# Reading a nanobody interface on the ribonuclease P protein

The starting design is a 122-residue nanobody that sits across a helix and the neighboring strands of its target, the protein component of ribonuclease P from Bacteroidota.

Target: MGPFSFRKSERLYKRKEIQELFEKGSSFHLYPFRVVVLRQEPPGRNHKVLISVPNRVFRKAVDRNLLKRRIREAYRLQKHKLPEGPLLLGFVYTGSKLLSFAEISQKMALAFGRIDKVLKAKRTADGTGP

Starting nanobody: QVQLQESGGGLVQAGGSLRLSCAASGNTAWIDIMGWYRQAPGKEREFVASIDIDGSTKYADSVKGRFTISRDNAKNTVYLQMNSLKPEDTAVYYCAVSLAWGAIIGSSKLYWGQGTQVTVSS

This is the structural model for those sequences.
């Protein structure tokens, strides 16, 4: 299994898991994404990611699918940088423009850095230590 | 958890006006549609008005032209201006919100406030 593969098991699609992610997860906005993240408890085998492009902003399916493909590809190439202890993740596209793969990749790299900070801040707020 | 707090209810004479407010707190990052419902004694809760994050509004036929909904996205607050009030408008008014991620799972779930009493005397 290569570090850049992206299997079906890495996709977050189950209703209860999606609900848990959004209800309990830590979120932040980093244009063009609203990101939500939650540690899997009990730990699963791998990270699971949801990628959403709202049809209210992008009414043409071809545009939504293009953005989803670009976001999935950027995620696939960078996910090996995520911390161990599998996560549930959500990337919701909040921009009104069709960003290029290069722009999406750059913004995703920044989002990954902030994910680590958000997870550490959650631990401090729960009183479990530094 | 989104928490909703209504205010502005009270007693008013027919023909009068009231302004309801609902402030959202807690996990507000995903709020999408905000609105008002009402429930008179012995009746089912009914839709009054809603406003989405882009400002698009919907109204029940019984309140069109008399009630105006608005929202302040920076404050996560929705307002209902109620003019030309009638005794038939007497009800508990409930603030309700939907969350943007609900559509991802095909959910139309609403999150509710505690309600505020509006009483219109003849």
């Amino acid at each position: 299994m290569g570090p850049f593969s992206f299997r079906k098991s890495e996709r977050l699609y189950k209703r209860k898991e999606i609900q848990e992610l959004f209800e309990k997860g830590s979120s932040f906005h980093l244009y063009p994404f609203r990101v939500v993240v939650l540690r899997q408890e009990p730990p699963g085998r791998n990270h699971k990611v949801l990628i959403s492009v709202p049809n209210r902003v992008f009414r043409k399916a071809v545009d939504r699918n293009l953005l989803k493909r670009r976001i999935r590809e950027a995620y696939r190439l960078q996910k090996h940088k995520l911390p161990e202890g599998p996560l549930l993740l959500g990337f919701v596209y909040t921009g009104s423009k069709l960003l290029s793969f290069a722009e999406i990749s750059q913004k995703m790299a920044l989002a990954f850095g902030r994910i680590d900070k958000v997870l550490k801040a959650k631990r401090t707020a729960d009183g479990t230590g530094p | 958890q989104v928490q909703l707090q209504e205010s502005g209810g009270g007693l008013v004479q027919a023909g009068g006006s009231l302004r309801l407010s609902c402030a959202a707190s807690g996990n507000t990052a995903w709020i999408d549609i905000m609105g008002w419902y009402r429930q008179a004694p012995g009746k089912e809760r009914e839709f009054v008005a809603s406003i989405d994050i882009d400002g698009s509004t919907k109204y029940a036929d019984s309140v069109k032209g008399r009630f105006t909904i608005s929202r302040d996205n920076a404050k996560n607050t929705v307002y209902l201006q109620m003019n030309s009030l009638k005794p038939e408008d007497t009800a508990v008014y409930y603030c309700a919100v939907s969350l943007a991620w609900g559509a991802i799972i095909g959910s139309s779930k609403l999150y509710w406030g505690q309600g505020t009493q509006v009483t219109v005397s003849s």

Numbering runs sequentially along each chain, not by an antibody scheme. Every structure and binding outcome here is computed, not measured.

In the binder's CDR1, A29 makes a backbone hydrogen bond to target R34, and W30 lies against F22, R34, V36 and V92. In CDR2, D54 forms a salt bridge with target R56. In CDR3, W101 covers target Q19, F22 and E23, while I104 nestles among I18, F22, L50 and S52. Binder I105 rests on target R15 and I18, with a backbone hydrogen bond to R15.

Each step mutates the incumbent, the best design so far. Mutations always refer to the binder.

## The loops around the target helix

Step 1. Would you expect A103E + I105L to help this binder engage the target?

Result: No, it should hinder engagement. The model finds no reliable placement for the mutant. Binder A103 has no stable contact to lose, but glutamate adds charge beside the hydrophobic I104. Leucine shifts the branch point of the side chain facing target R15 and I18. Either could disturb CDR3.

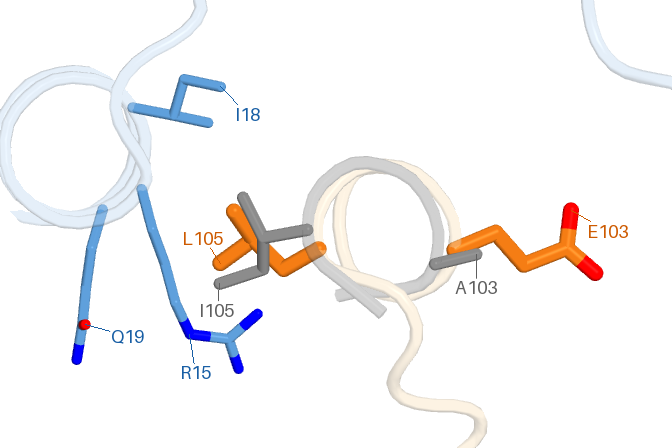
A103E + I105L near target R15, I18 and Q19, with old side chains in gray, new ones in orange and target residues in blue. In every panel, a dashed line is a polar contact in that particular model; the description keeps to bonds found in a majority of the models.

Step 2. Would N27D + I104V hurt how this binder sticks?

Result: Yes, it is predicted to hurt badly. Binder N27 only grazes target F22 and E23, where aspartate might be repelled by the glutamate. Valine is a carbon shorter than I104 and may underfill the space among target I18, F22, L50 and S52. With no trustworthy pose, both ideas remain guesses.

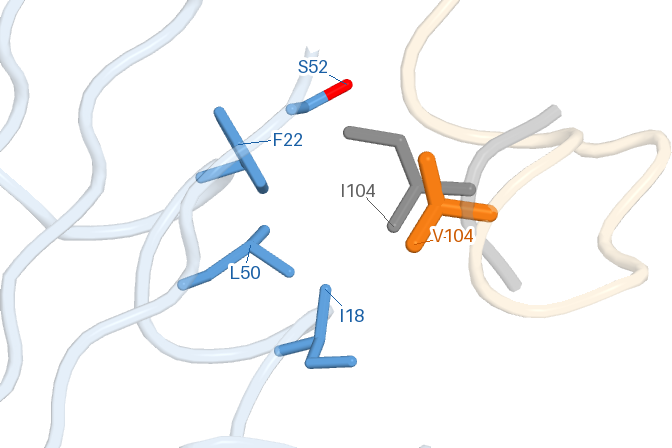
I104V with target I18, F22, L50 and S52.

Step 3. Does A29G + I53T make the binder stick better?

Result: No, predicted binding stays roughly where it was. Glycine loses the backbone hydrogen bond and merely brushes target R34, suggesting that this bond is dispensable here. Binder position 53 makes no lasting contact as either residue. The starting design remains the incumbent.

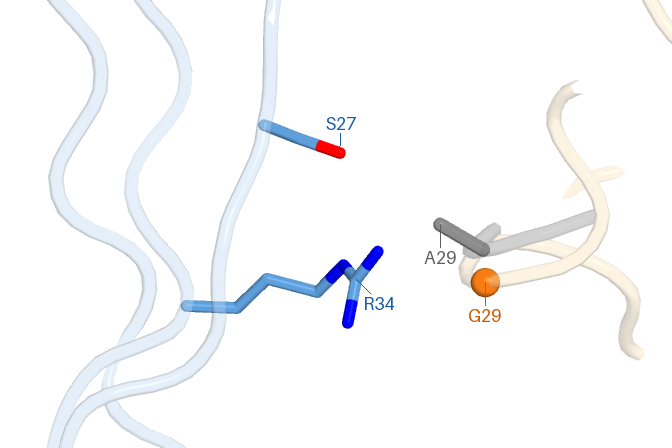
A29G beside target S27 and R34.

Step 4. Would you expect W30V + W101L to help engagement?

Result: No, it should hinder it severely. Both binder tryptophans touch target F22, with W30 extending toward V36 and V92, and W101 along the helix. Valine and leucine stay hydrophobic but offer much less surface, which may explain why the mutant cannot be placed with confidence.

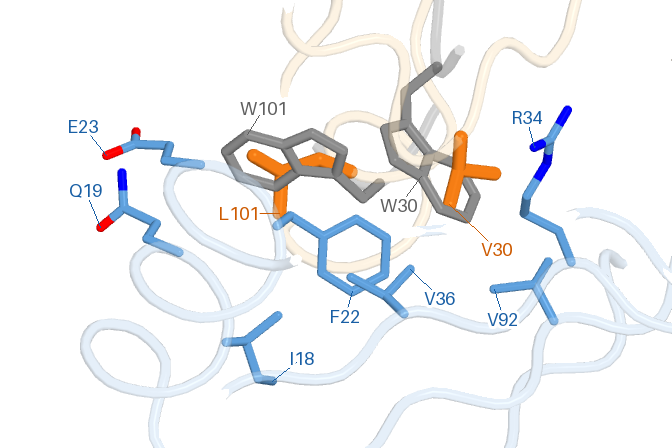
W30V + W101L with target I18, Q19, F22, E23, R34, V36 and V92.

Step 5. Would I104Q + I105F hurt binding?

Result: Yes, a large loss is predicted. Glutamine brings a polar amide to the mostly nonpolar site around target I18 and L50, and phenylalanine puts a bulky ring by R15. Both are plausible misfits, but no dependable pose emerges to distinguish them.

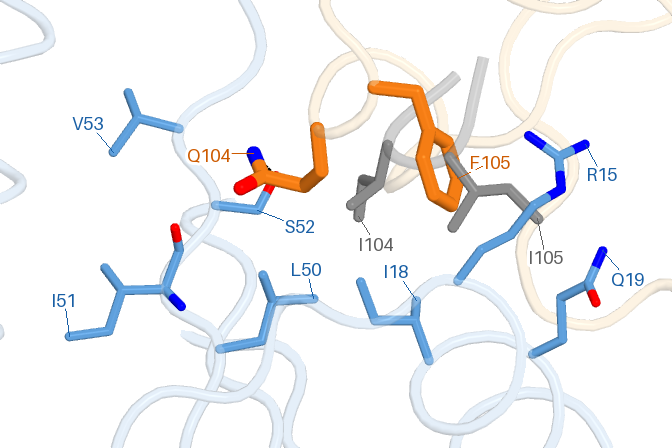
I104Q + I105F with target R15, I18, Q19, L50, I51, S52 and V53.

## CDR1 and the target strands

Step 6. Does A29D + D54W improve the binder's hold?

Result: No, it makes predicted binding worse. Aspartate 29 trades the backbone bond to target R34 for a hydrogen bond to S27. Tryptophan 54 gives up the salt bridge with target R56 and finds no steady partner. Since step 3 tolerates losing the R34 bond, the missing charge pair is a reasonable suspect, though unproven.

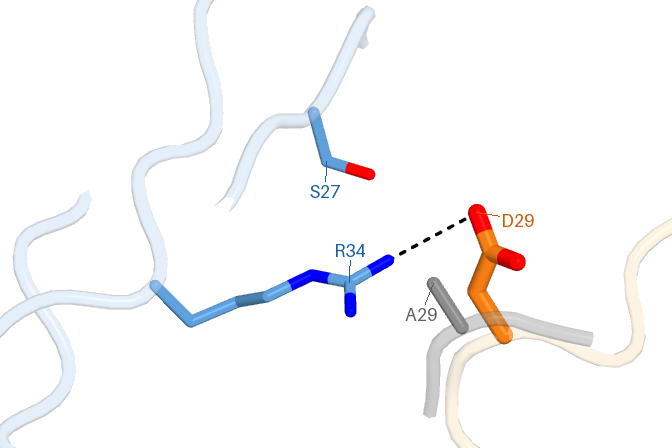
A29D beside target S27 and R34.

Step 7. Would you expect A29M + A100S to help engagement?

Result: Yes, it should help, and this design becomes the incumbent. Methionine keeps the backbone bond to target R34 and lays its longer side chain over S27, F28 and R34. Binder W30 gains a hydrogen bond to target S27, while serine 100 just reaches R34, where alanine had no stable contact. Better coverage of the strands is a likely explanation, although the mutations are not tested apart.

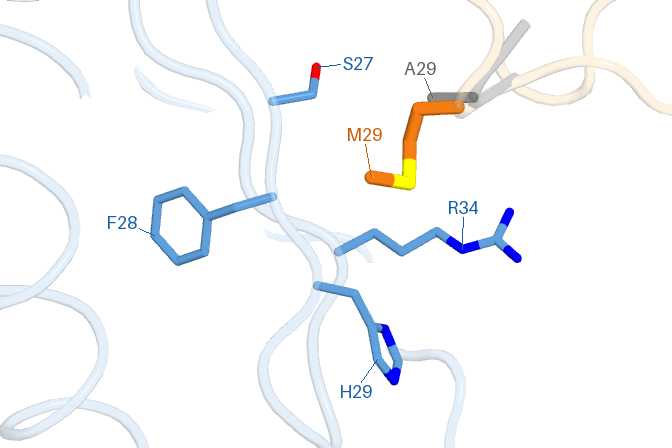
A29M with target S27, F28, H29 and R34.

Step 8. Would M29F + G102L hurt how the binder sticks?

Result: No, it should help, actually. Phenylalanine retains methionine's contacts and adds target H29, as might be expected of a broad ring lying on a strand surface. Position 102 has no persistent target contact before or after, though leucine could influence the loop's shape. The new incumbent carries F29, S100 and L102.

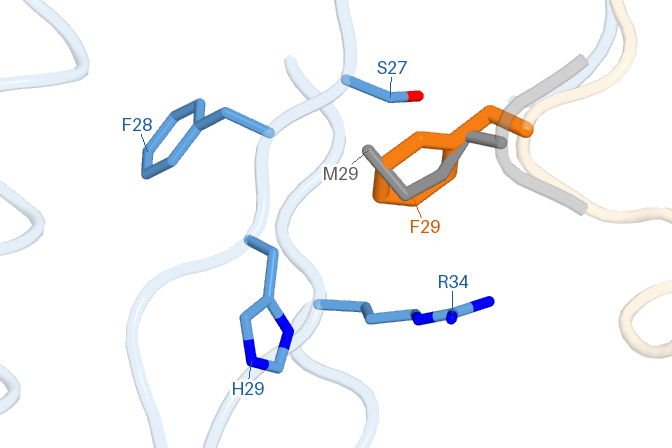
M29F with target S27, F28, H29 and R34.

## CDR3 along the helix

Step 9. Does I105Y + S107R make the binder stick better?

Result: No, predicted binding is much worse. Tyrosine still leans on target R15 and I18, but the backbone bond to R15 disappears, perhaps because the ring displaces the loop. Arginine 107 loses serine's faint contact with R15 and may be repelled by this positively charged region.

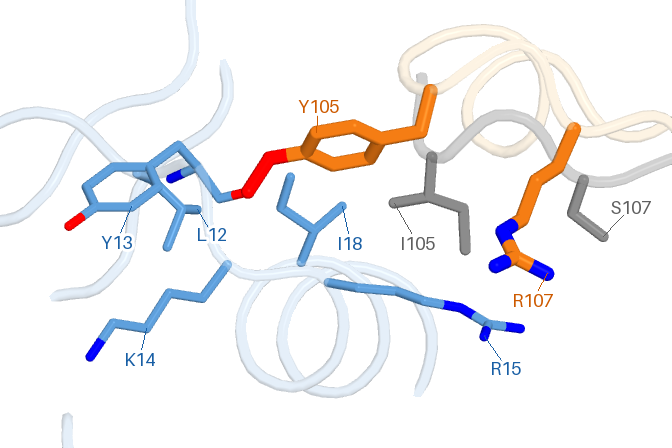
I105Y + S107R with target L12, Y13, K14, R15 and I18.

Step 10. Would you expect I105L + S107P to help engagement?

Result: No, it should hinder it greatly. Leucine preserves the contacts of I105 and even adds target Q19, so the local packing does not explain the loss. Proline drops the light touch on R15 and restricts the backbone. Elsewhere, binder D54 loses its salt bridge with target R56, which may signal a shift of the whole binder.

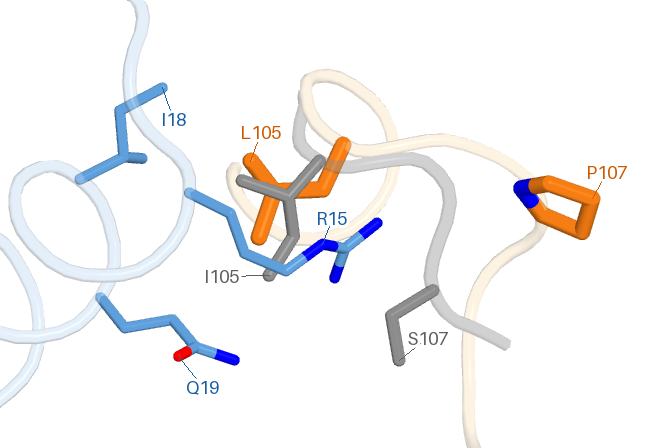
I105L + S107P with target R15, I18 and Q19.

Step 11. Would I104L + S107G hurt binding?

Result: Yes, it is predicted to hurt. Leucine keeps target F22 and L50 but loses I18 and S52, and glycine no longer brushes R15. The bond from binder I105 to target R15 also goes, as does the bridge from binder D54 to target R56. Leucine matches isoleucine in size, so branching may matter, though glycine could also loosen the loop.

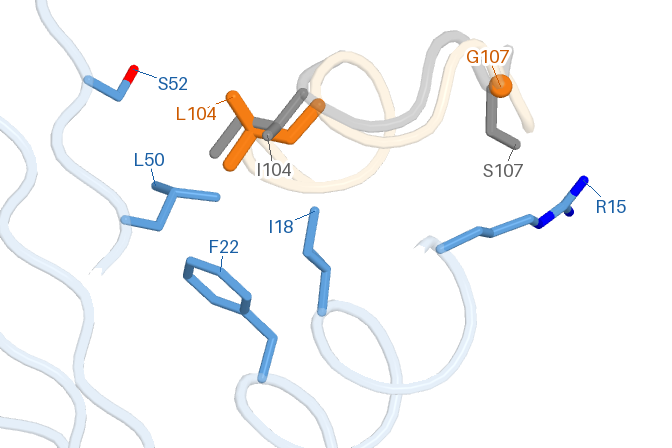
I104L + S107G with target R15, I18, F22, L50 and S52.

Step 12. Does D52N + I105A improve the binder's hold?

Result: No, it makes predicted binding far worse. In the incumbent, binder D52 also forms a salt bridge with target R56, and neutral asparagine only rests against that arginine. Alanine 105 keeps the backbone bond to target R15 and touches I18, but no longer packs against R15. Binder I104 also loses target F22. Lost charge and lost bulk may both contribute.

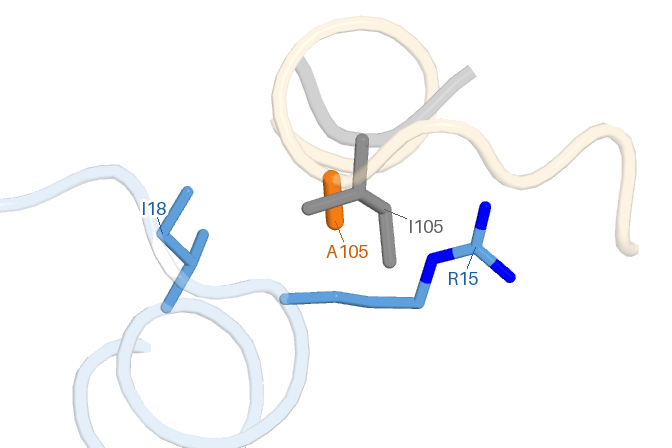
I105A beside target R15 and I18.

## The aromatic residues and their surroundings

Step 13. Would you expect W30R + Y111Q to help engagement?

Result: No, it should hinder it sharply, and the model yields no convincing pose. Arginine replaces the ring on target F22, V36 and V92 with a positive charge next to R34, probably a poor match. Binder Y111 only skims target E23, so its replacement removes little direct contact.

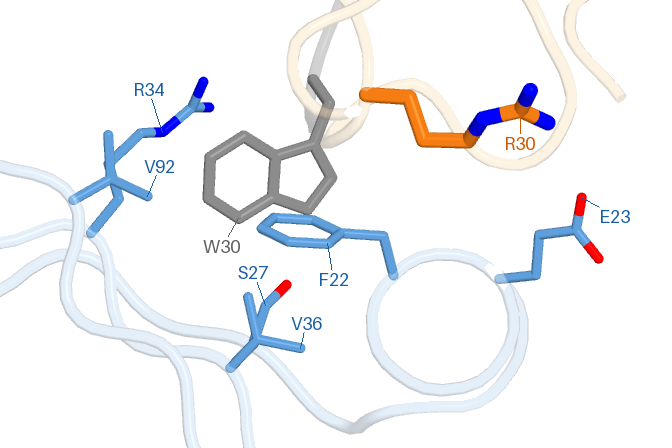
W30R with target F22, E23, S27, R34, V36 and V92.

Step 14. Would F29S + W101M hurt how the binder sticks?

Result: Yes, it is predicted to hurt greatly. Serine gives up the strand packing and backbone bond, only grazing target S27 and R34. Methionine touches target F22 and V92 but leaves Q19 and E23, and binder I104 loses F22. New contacts appear: binder L102 meets target Q19, while binder Q1 and K109 form a backbone bond and a salt bridge, respectively, with E23. They apparently cannot replace the rings.

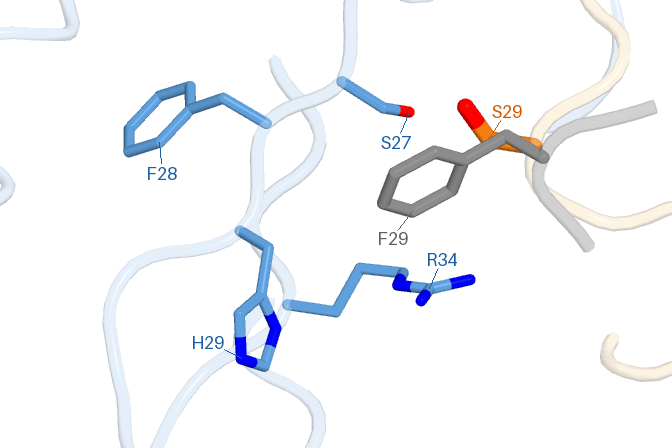
F29S with target S27, F28, H29 and R34.

Step 15. Does W30F + I104H make the binder stick better?

Result: No, predicted binding is much worse. Phenylalanine keeps target F22, R34 and V36, but loses V92 and S27 and has no ring NH to donate a hydrogen bond. Histidine keeps target I18 and L50 and hydrogen bonds to S52, but loses F22. Binder F29 comes away from target S27, F28 and H29, while binder I53 gains R56. The new contacts seem poor compensation for the lost packing.

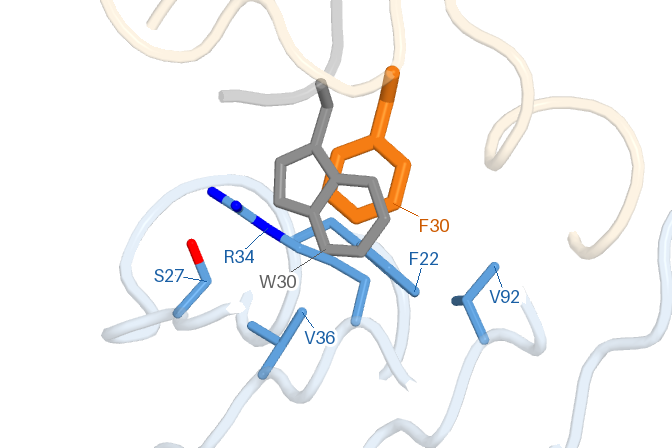
W30F with target F22, S27, R34, V36 and V92.

Step 16. Would you expect W30D + D52I to help engagement?

Result: No, it should hinder it severely. Small, charged aspartate retains only target F22 from tryptophan's contacts. Isoleucine 52 touches target R56 but cannot form aspartate's salt bridge. Binder F29 also loses its bond to target R34, D54 its bridge to R56, and W101 its contact with E23, suggesting disruption across the interface.

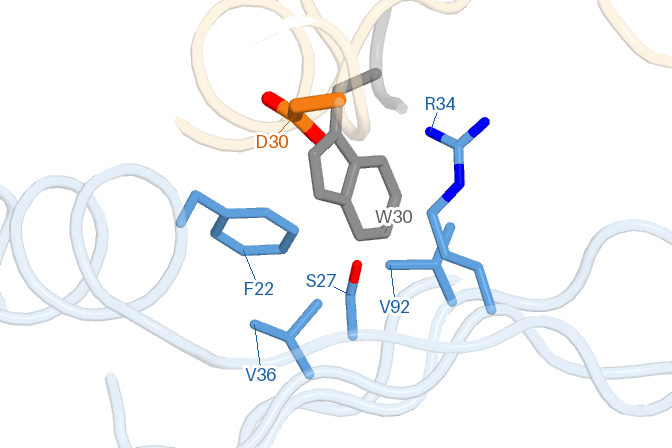
W30D with target F22, S27, R34, V36 and V92.

## What the target asks of a binder

The best design comes from step 8 and differs from the start by A29F + A100S + G102L. It is predicted to bind far better, with moderate confidence in its modeled interface.

Final nanobody: QVQLQESGGGLVQAGGSLRLSCAASGNTFWIDIMGWYRQAPGKEREFVASIDIDGSTKYADSVKGRFTISRDNAKNTVYLQMNSLKPEDTAVYYCAVSLSWLAIIGSSKLYWGQGTQVTVSS

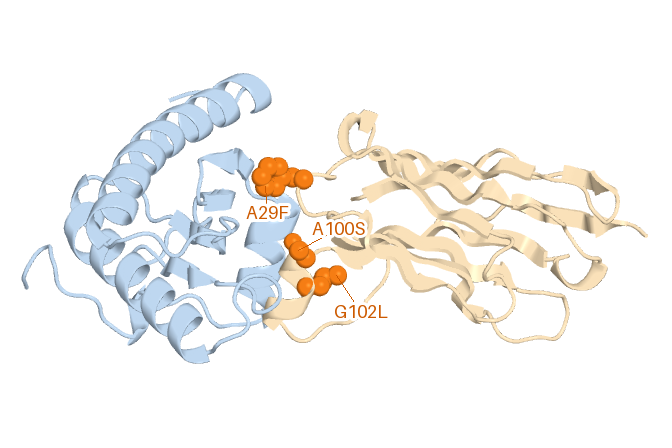
The whole final complex, with the target in pale blue, the binder in pale orange and side chains that differ from the start as orange spheres.

Because every step pairs mutations, preferences at single positions are inferences. The predictions favor a large, nonpolar side chain at binder position 29, particularly phenylalanine, spread over target S27, F28, H29 and R34. They favor tryptophans at 30 and 101 around target F22, and isoleucines at 104 and 105, the former among target I18, F22, L50 and S52 and the latter against R15 and I18.

Polar contacts complete the modeled interface. Binder D32, D52 and D54 form salt bridges with target R56, and binder N27 hydrogen bonds to the backbone of F22.

The predictions argue against shrinking or charging the tryptophan positions, removing the acids facing R56, or replacing either isoleucine, even with leucine. The room for improvement appears to lie in covering more of the target's strands while leaving the packing around its helix intact.